The binder covers a mostly helical face of an SprT-like domain-containing protein, where aromatic and aliphatic side chains lie between charged edges. No binding was measured: the structures are computed, and every outcome is inferred from them.

Target: MRTEKTVDDLCRKWQTLLRLRDWDIHVELFSAREFSEEDRQGEVFYDISTGQAIIHLLDVDAKLDTPFPYDLEKVLVHELLHLHFAIFEPEKEDSLRHDLWERTVEKMAQVMLRLHRQDNTEDGGR

Starting design, an 82-residue minibinder: NFFLEFVAAIRERFTELKERVGNNKEVLEAFIARLEVQKELVNEMRKVDKDEGLDQLADVLESAIKEFKAIADDDDDRRRRR

The predicted pose of the binder on its target:
């Protein structure tokens, strides 16, 4: 189980990597029952005008009813990328466009993780 | 392609932002700075993922930066003339 300090350190790291240090971000670990919707792994609430955000991440010890493995770091990056592009995010009433937006944010999170994990492999295959 | 729909949403929202920002130079410069960071991030992604949508995202961000800079420059010219 990740401690609150460990998750906070991870958030500070990724705020730096994504150039989001101007945001005031609070991260909390939630059980599955605490989320507003079923089967969520993460969610973010933000206010662009104040630069404040709250991120909820599923506790790593929670059991998920899904075939896909849980990657807390990826879920955090996904939620942070919502903040990065928040000024462009479509209205929730346009559910099709919002769904496509969500899928694009997820793809970007996967790309950023691949880049970061590749850069941490020294010598690039020497 | 998800990125193409993402780009479309950005173009639509950018039109709205232009109307709201107007000629406010401080706000224009803040948005330009944010857009530059977003373009830099997208270009980092392009190093590891070949995707036409990422290319178009970089292009739309570049176009937005140029347009805001042009608005800021035009306002300076008007103020210098009395």
């Amino acid at each position: 189980m990740r401690t609150e300090k460990t998750v906070d350190d991870l958030c500070r790291k990724w705020q730096t990597l994504l150039r989001l240090r101007d945001w005031d971000i609070h991260v909390e670990l939630f059980s599955a029952r605490e989320f507003s919707e079923e089967d969520r792994q993460g969610e973010v609430f933000y206010d662009i005008s104040t630069g404040q955000a709250i991120i909820h991440l599923l506790d790593v010890d929670a059991k998920l009813d899904t075939p896909f493995p849980y990657d807390l770091e990826k879920v955090l990056v996904h939620e942070l990328l919502h903040l990065h592009f928040a000024i462009f995010e479509p209205e929730k009433e346009d559910s099709l466009r919002h769904d496509l937006w969500e899928r694009t944010v997820e793809k970007m999170a996967q790309v950023m993780l691949r880049l970061h994990r590749q850069d941490n492999t020294e010598d690039g295959g020497r | 392609n998800f990125f193409l729909e993402f780009v479309a949403a950005i173009r639509e929202r950018f039109t709205e932002l232009k109307e709201r920002v107007g000629n406010n130079k401080e706000v224009l410069e803040a948005f330009i700075a944010r857009l530059e960071v977003q373009k830099e991030l997208v270009n980092e992604m392009r190093k590891v993922d070949k995707d036409e949508g990422l290319d178009q995202l970089a292009d739309v961000l570049e176009s937005a930066i140029k347009e805001f800079k042009a608005i800021a420059d035009d306002d300076d010219d008007r103020r210098r003339r009395r």

The binder's first helix lies along target F85, F88, W101, T104 and M108, and its second runs past target R19, H84, M112 and L115. Each step mutates the working design, the best so far, and is compared with it. Numbered positions always belong to the binder.

## Step 1: position 48

V to L at position 48 presumably makes the binder inferior to the working design. Valine, ending the second helix, touches target L115 and hydrogen-bonds to the R114 backbone or side chain region. The longer leucine may fit poorly, but the variant has no reliable pose to explain the loss.

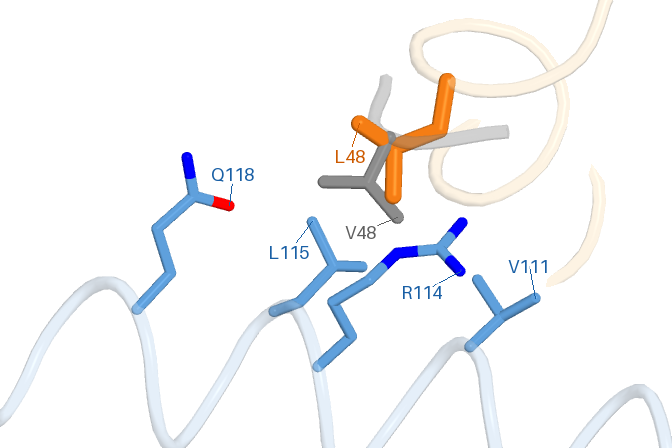
V to L at position 48 near target V111, R114 and L115, with the old side chain gray, the new orange and target residues blue. These views use one predicted model apiece and draw its polar contacts as dashes; the text goes by what most predictions agree on, which may be fewer bonds.

## Step 2: positions 6, 44 and 49

Under F to L at position 6, E to M at 44 and D to E at 49, predicted binding is about the same. In the first helix, leucine keeps target F85, W101 and M108 but loses T104. Methionine trades a salt bridge with target R19 for contact with L115, while the loop glutamate preserves bridges to K107 and R114. Individual effects could be cancelling, and none is kept.

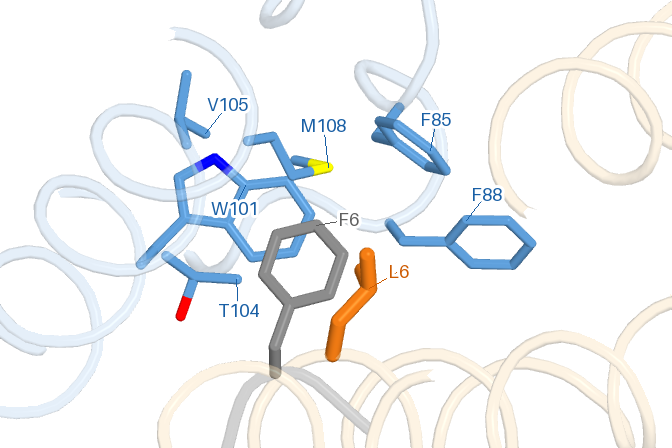
F to L at position 6, among target F85, W101, T104 and M108.

## Step 3: position 44

E to V at position 44 is likely on par with the working design and is not kept. Valine gives up the bridge to target R19 and only grazes M112 and L115, so this second-helix charge pair seems dispensable.

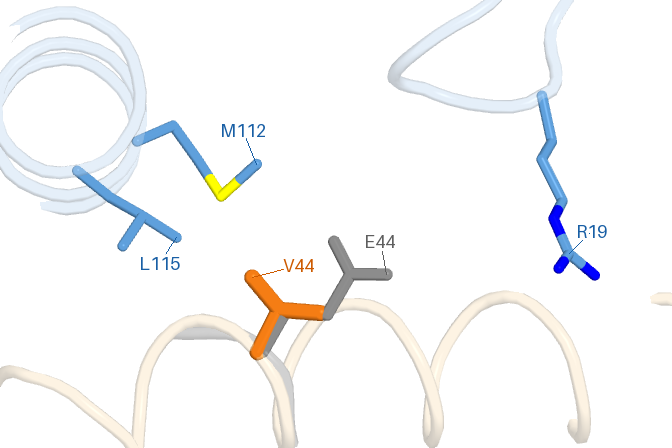
E to V at position 44, near target R19, M112 and L115.

## Step 4: positions 6, 41 and 44

The mutations are F to Y at position 6, L to F at 41 and E to R at 44, and the predicted outcome is a steep decline. No credible pose emerges. Tyrosine may push a hydroxyl into a hydrophobic patch, phenylalanine may crowd target L18, H84 and M112, and arginine may repel R19. Their effects cannot be separated.

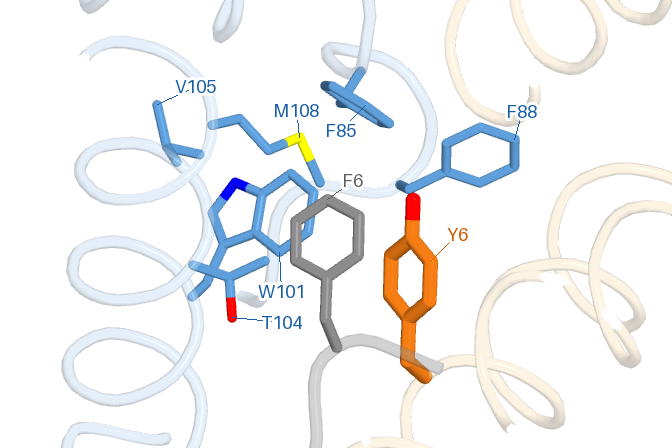
F to Y at position 6, among target F85, W101, T104 and M108.

## Step 5: positions 6, 13 and 17

F to Y at position 6, R to N at 13 and L to E at 17 presumably leave the binder inferior. The original R13 and L17 cover target F88 from the first helix, and L17 also touches I87. Shorter or charged replacements could weaken that cover, but the pose is uncertain and tyrosine may share the blame.

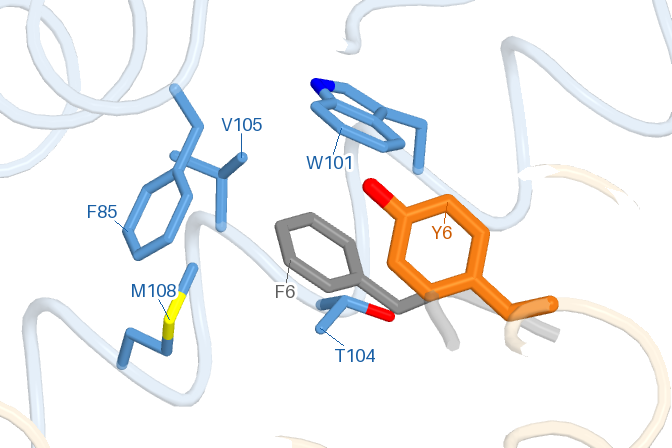
F to Y at position 6, laid onto the earlier design's pose beside target F85, W101 and M108.

## Step 6: position 5

Under E to K at position 5, computed binding is worse. Both side chains rest on target L100, but nearby in the first helix, F2 loses its backbone hydrogen bond with target T104 and A9 loses contact with W101. Lysine may be unwelcome near target R97 and R103.

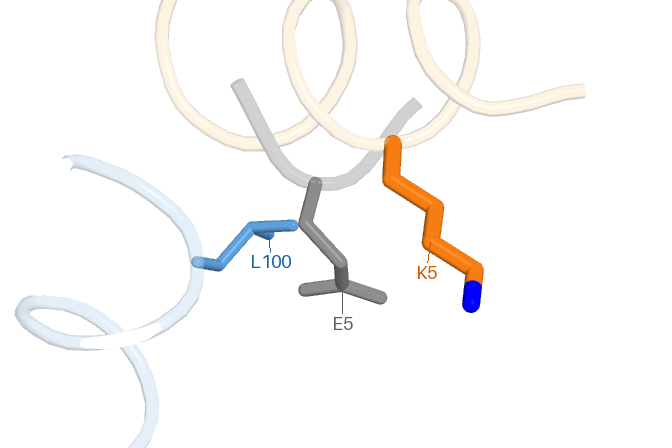
E to K at position 5, beside target L100.

## Step 7: position 44

E to L at position 44 likely gives a poorer binder. Leucine exchanges the bridge to target R19 for contact with L115. Valine also lost that bridge, with no apparent cost, so the contacts do not explain this result.

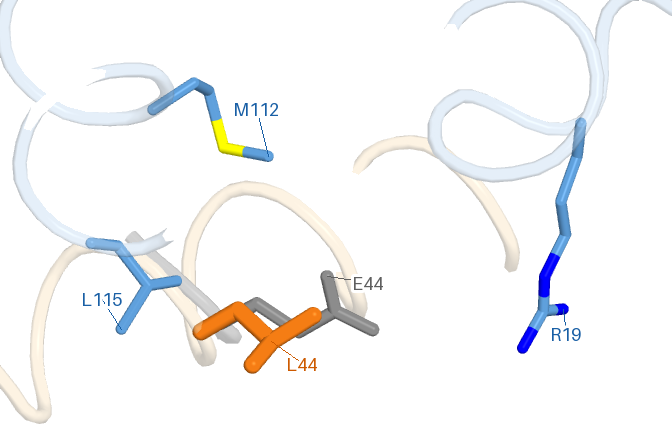
E to L at position 44, near target R19, M112 and L115.

## Step 8: position 9

The mutation is A to I at position 9, and the predicted outcome is a large improvement. Alanine, in the first helix, touches only target W101, whereas isoleucine also reaches P90 and R97. The larger hydrophobic side chain probably fills space that alanine leaves empty. Binder F14 also replaces L17 against target F88. This becomes the working design.

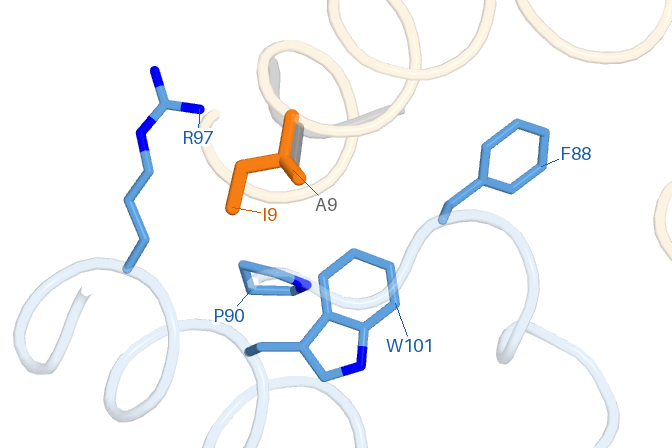
A to I at position 9, among target F88, P90, R97 and W101.

## Step 9: position 2

F to E at position 2 presumably leaves binding level with the working design. At the start of the first helix, glutamate loses contact with target L100 and R103, keeps T104 and forms a salt bridge with K107. Charge pairing seems to offset the lost packing. The mutation is not kept.

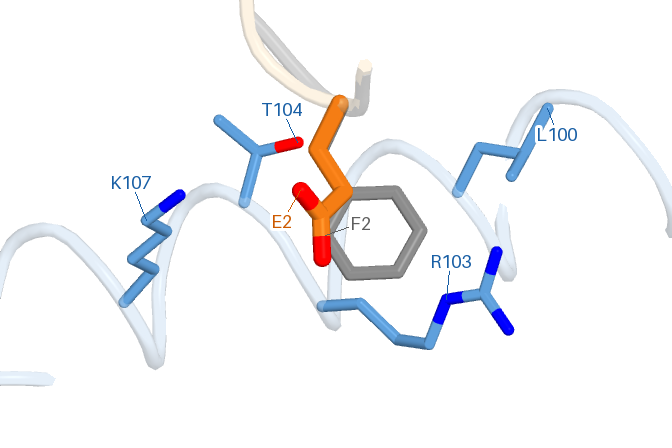
F to E at position 2, near target L100, R103, T104 and K107.

## Step 10: position 6

Under F to L at position 6, predicted binding is far worse. Leucine keeps target W101 and T104 but no longer reaches F85 or M108, and binder I9 and I10 each lose a contact. The aromatic ring seems to span this patch better. In step 2, with different neighbours, leucine still reached both residues, so its cost apparently depends on context.

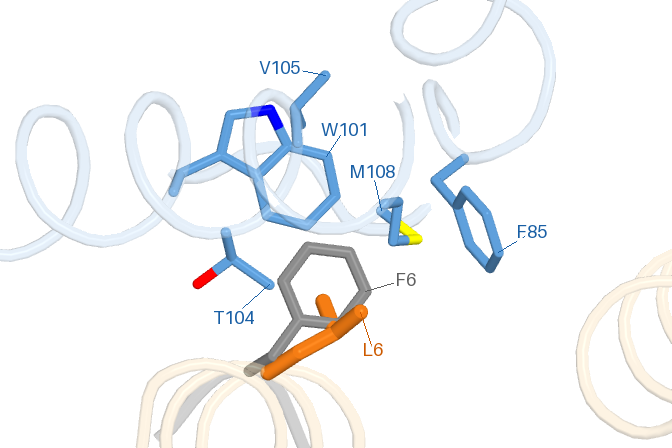
F to L at position 6, among target F85, W101, T104 and M108.

## Step 11: positions 37, 41 and 48

V to I at position 37, L to Q at 41 and V to K at 48 likely give a much poorer binder. Along the second helix, isoleucine retains target R19 and H84, and lysine keeps L115 while adding a bridge to D119. Glutamine loses target L18 and H84, holding only M112. A polar group in that hydrophobic spot is a plausible cause, though it is not tested alone.

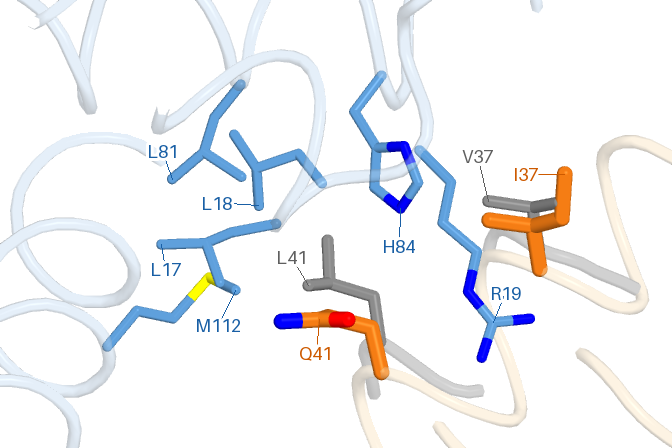
L to Q at position 41 and V to I at 37, near target L18, R19, H84 and M112.

## Step 12: position 31

The mutation is F to S at position 31, and the predicted outcome is essentially no change, so it is not kept. Phenylalanine, early in the second helix, touches target I87, while the small serine makes no lasting contact. That packing appears to contribute little.

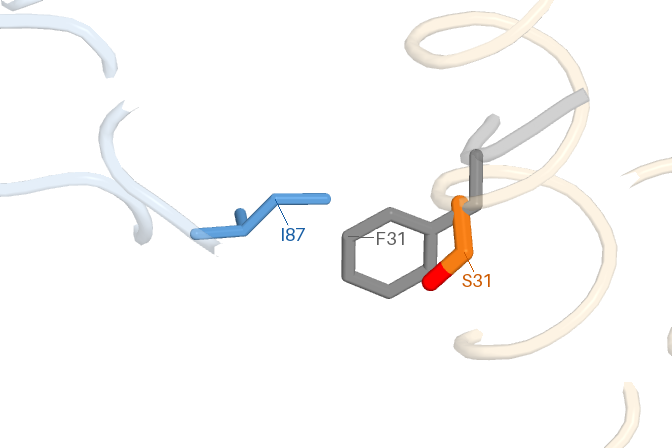
F to S at position 31, beside target I87.

## Step 13: position 37

V to N at position 37 presumably makes the binder superior, and it joins the working design. Asparagine stays against target R19 but leaves H84, and binder R34 gains a hydrogen bond to the backbone of target I48. A polar amide may suit this charged edge better than valine, or may help indirectly through R34.

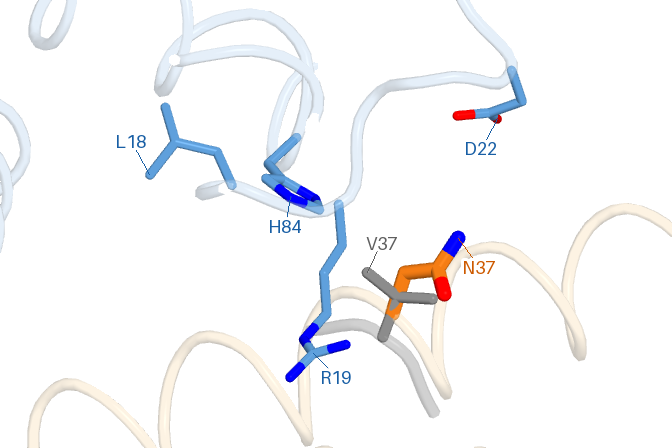
V to N at position 37, near target R19, D22 and H84.

## Step 14: position 11

Under R to E at position 11, computed binding is essentially unaffected. Neither side chain holds a contact with the target, which probably explains why this first-helix charge reversal matters little. Arginine stays.

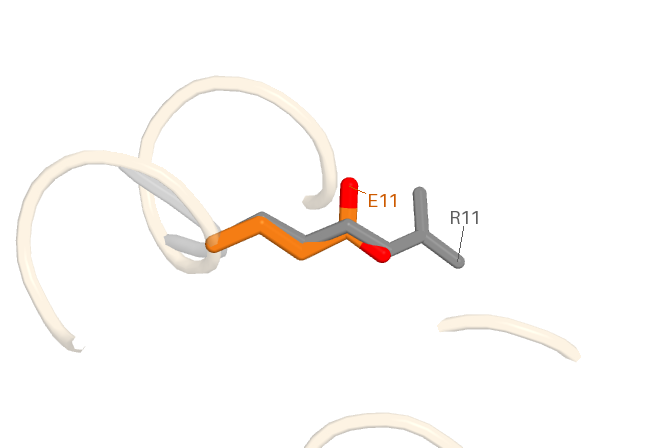
R to E at position 11, with no target residue close enough to draw.

## Step 15: positions 2, 35 and 38

F to E at position 2, L to F at 35 and Q to T at 38 likely give a better binder. Glutamate pairs with target R103 and K107. In the second helix, phenylalanine offers target F88 an aromatic partner, and threonine hydrogen-bonds to H84 where glutamine bonded to its backbone, still touching F85. Binder I10, R13 and L17 also gain contacts, suggesting a snugger fit. No single mutation can be credited, and all three enter the working design.

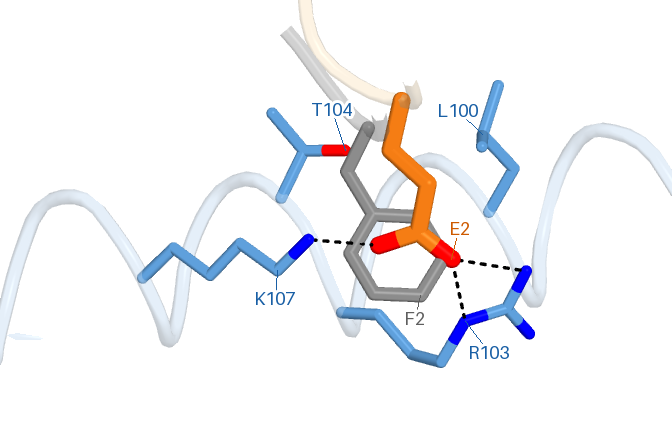
F to E at position 2, near target L100, R103, T104 and K107.

## Step 16: positions 9, 44 and 48

The mutations are I to V at position 9, E to D at 44 and V to I at 48, and the predicted outcome is little change. Valine keeps target W101 but loses R97, aspartate preserves the R19 bridge, and isoleucine adds R114 to V111 and L115. These similar side chains seem tolerated together, but none is kept.

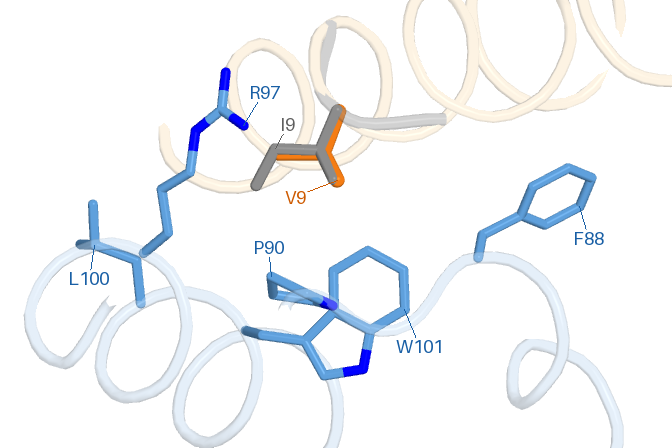
I to V at position 9, near target P90, R97 and W101.

## Step 17: position 10

I to M at position 10 presumably leaves the binder on par, so isoleucine stays. From the first helix, both touch target F85, F88 and W101, suggesting that this aromatic cluster accepts either hydrophobic shape.

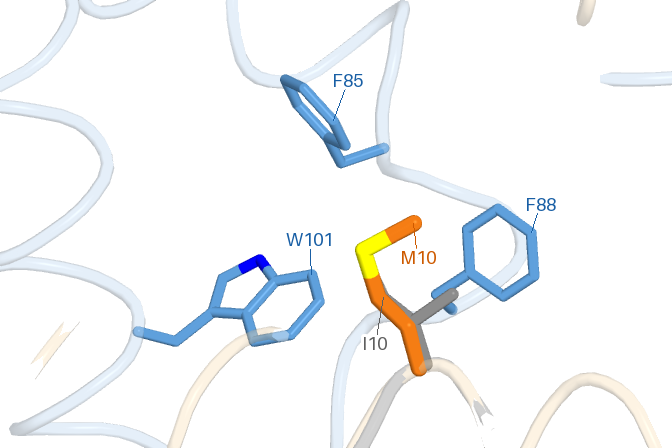
I to M at position 10, among target F85, F88 and W101.

## Step 18: position 2

Under E to F at position 2, predicted binding is about the same, and glutamate stays. Phenylalanine packs against target L100, R103 and T104 but forfeits the bridges to R103 and K107. This reversal suggests that the gain in step 15 comes from position 35, position 38 or both.

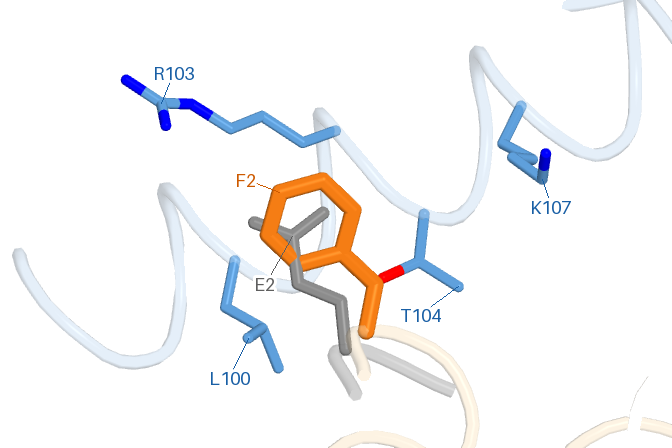
E to F at position 2, near target L100, R103, T104 and K107.

## The final design

The best design comes from step 15 and carries E2, I9, F35, N37 and T38. It is predicted to bind far better than the start, with a confidently modelled interface.

Final sequence: NEFLEFVAIIRERFTELKERVGNNKEVLEAFIARFENTKELVNEMRKVDKDEGLDQLADVLESAIKEFKAIADDDDDRRRRR

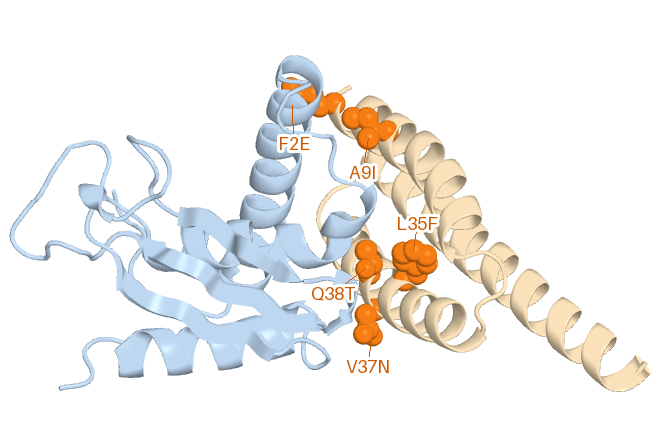
The final complex, with the target pale blue, the binder pale orange and side chains that differ from the start as orange spheres.

## What this target wants

The predictions favor a well-filled hydrophobic centre. That means phenylalanine at position 6 against target F85, W101 and M108, a branched side chain larger than alanine at 9, and isoleucine or methionine at 10. On the second helix, they favor asparagine at 37 beside target R19, and F35 with T38 over target F88 and H84, supported only as a pair. Leucine at 41 seems worth keeping, though it was only replaced alongside other mutations.

Positions 2, 11 and 31 tolerate very different side chains, and extra salt bridges do not guarantee a predicted gain. The models argue against lysine at 5 and leucine at 44 or 48. Leucine at 6 is risky, and tyrosine there appears only in variants expected to bind worse.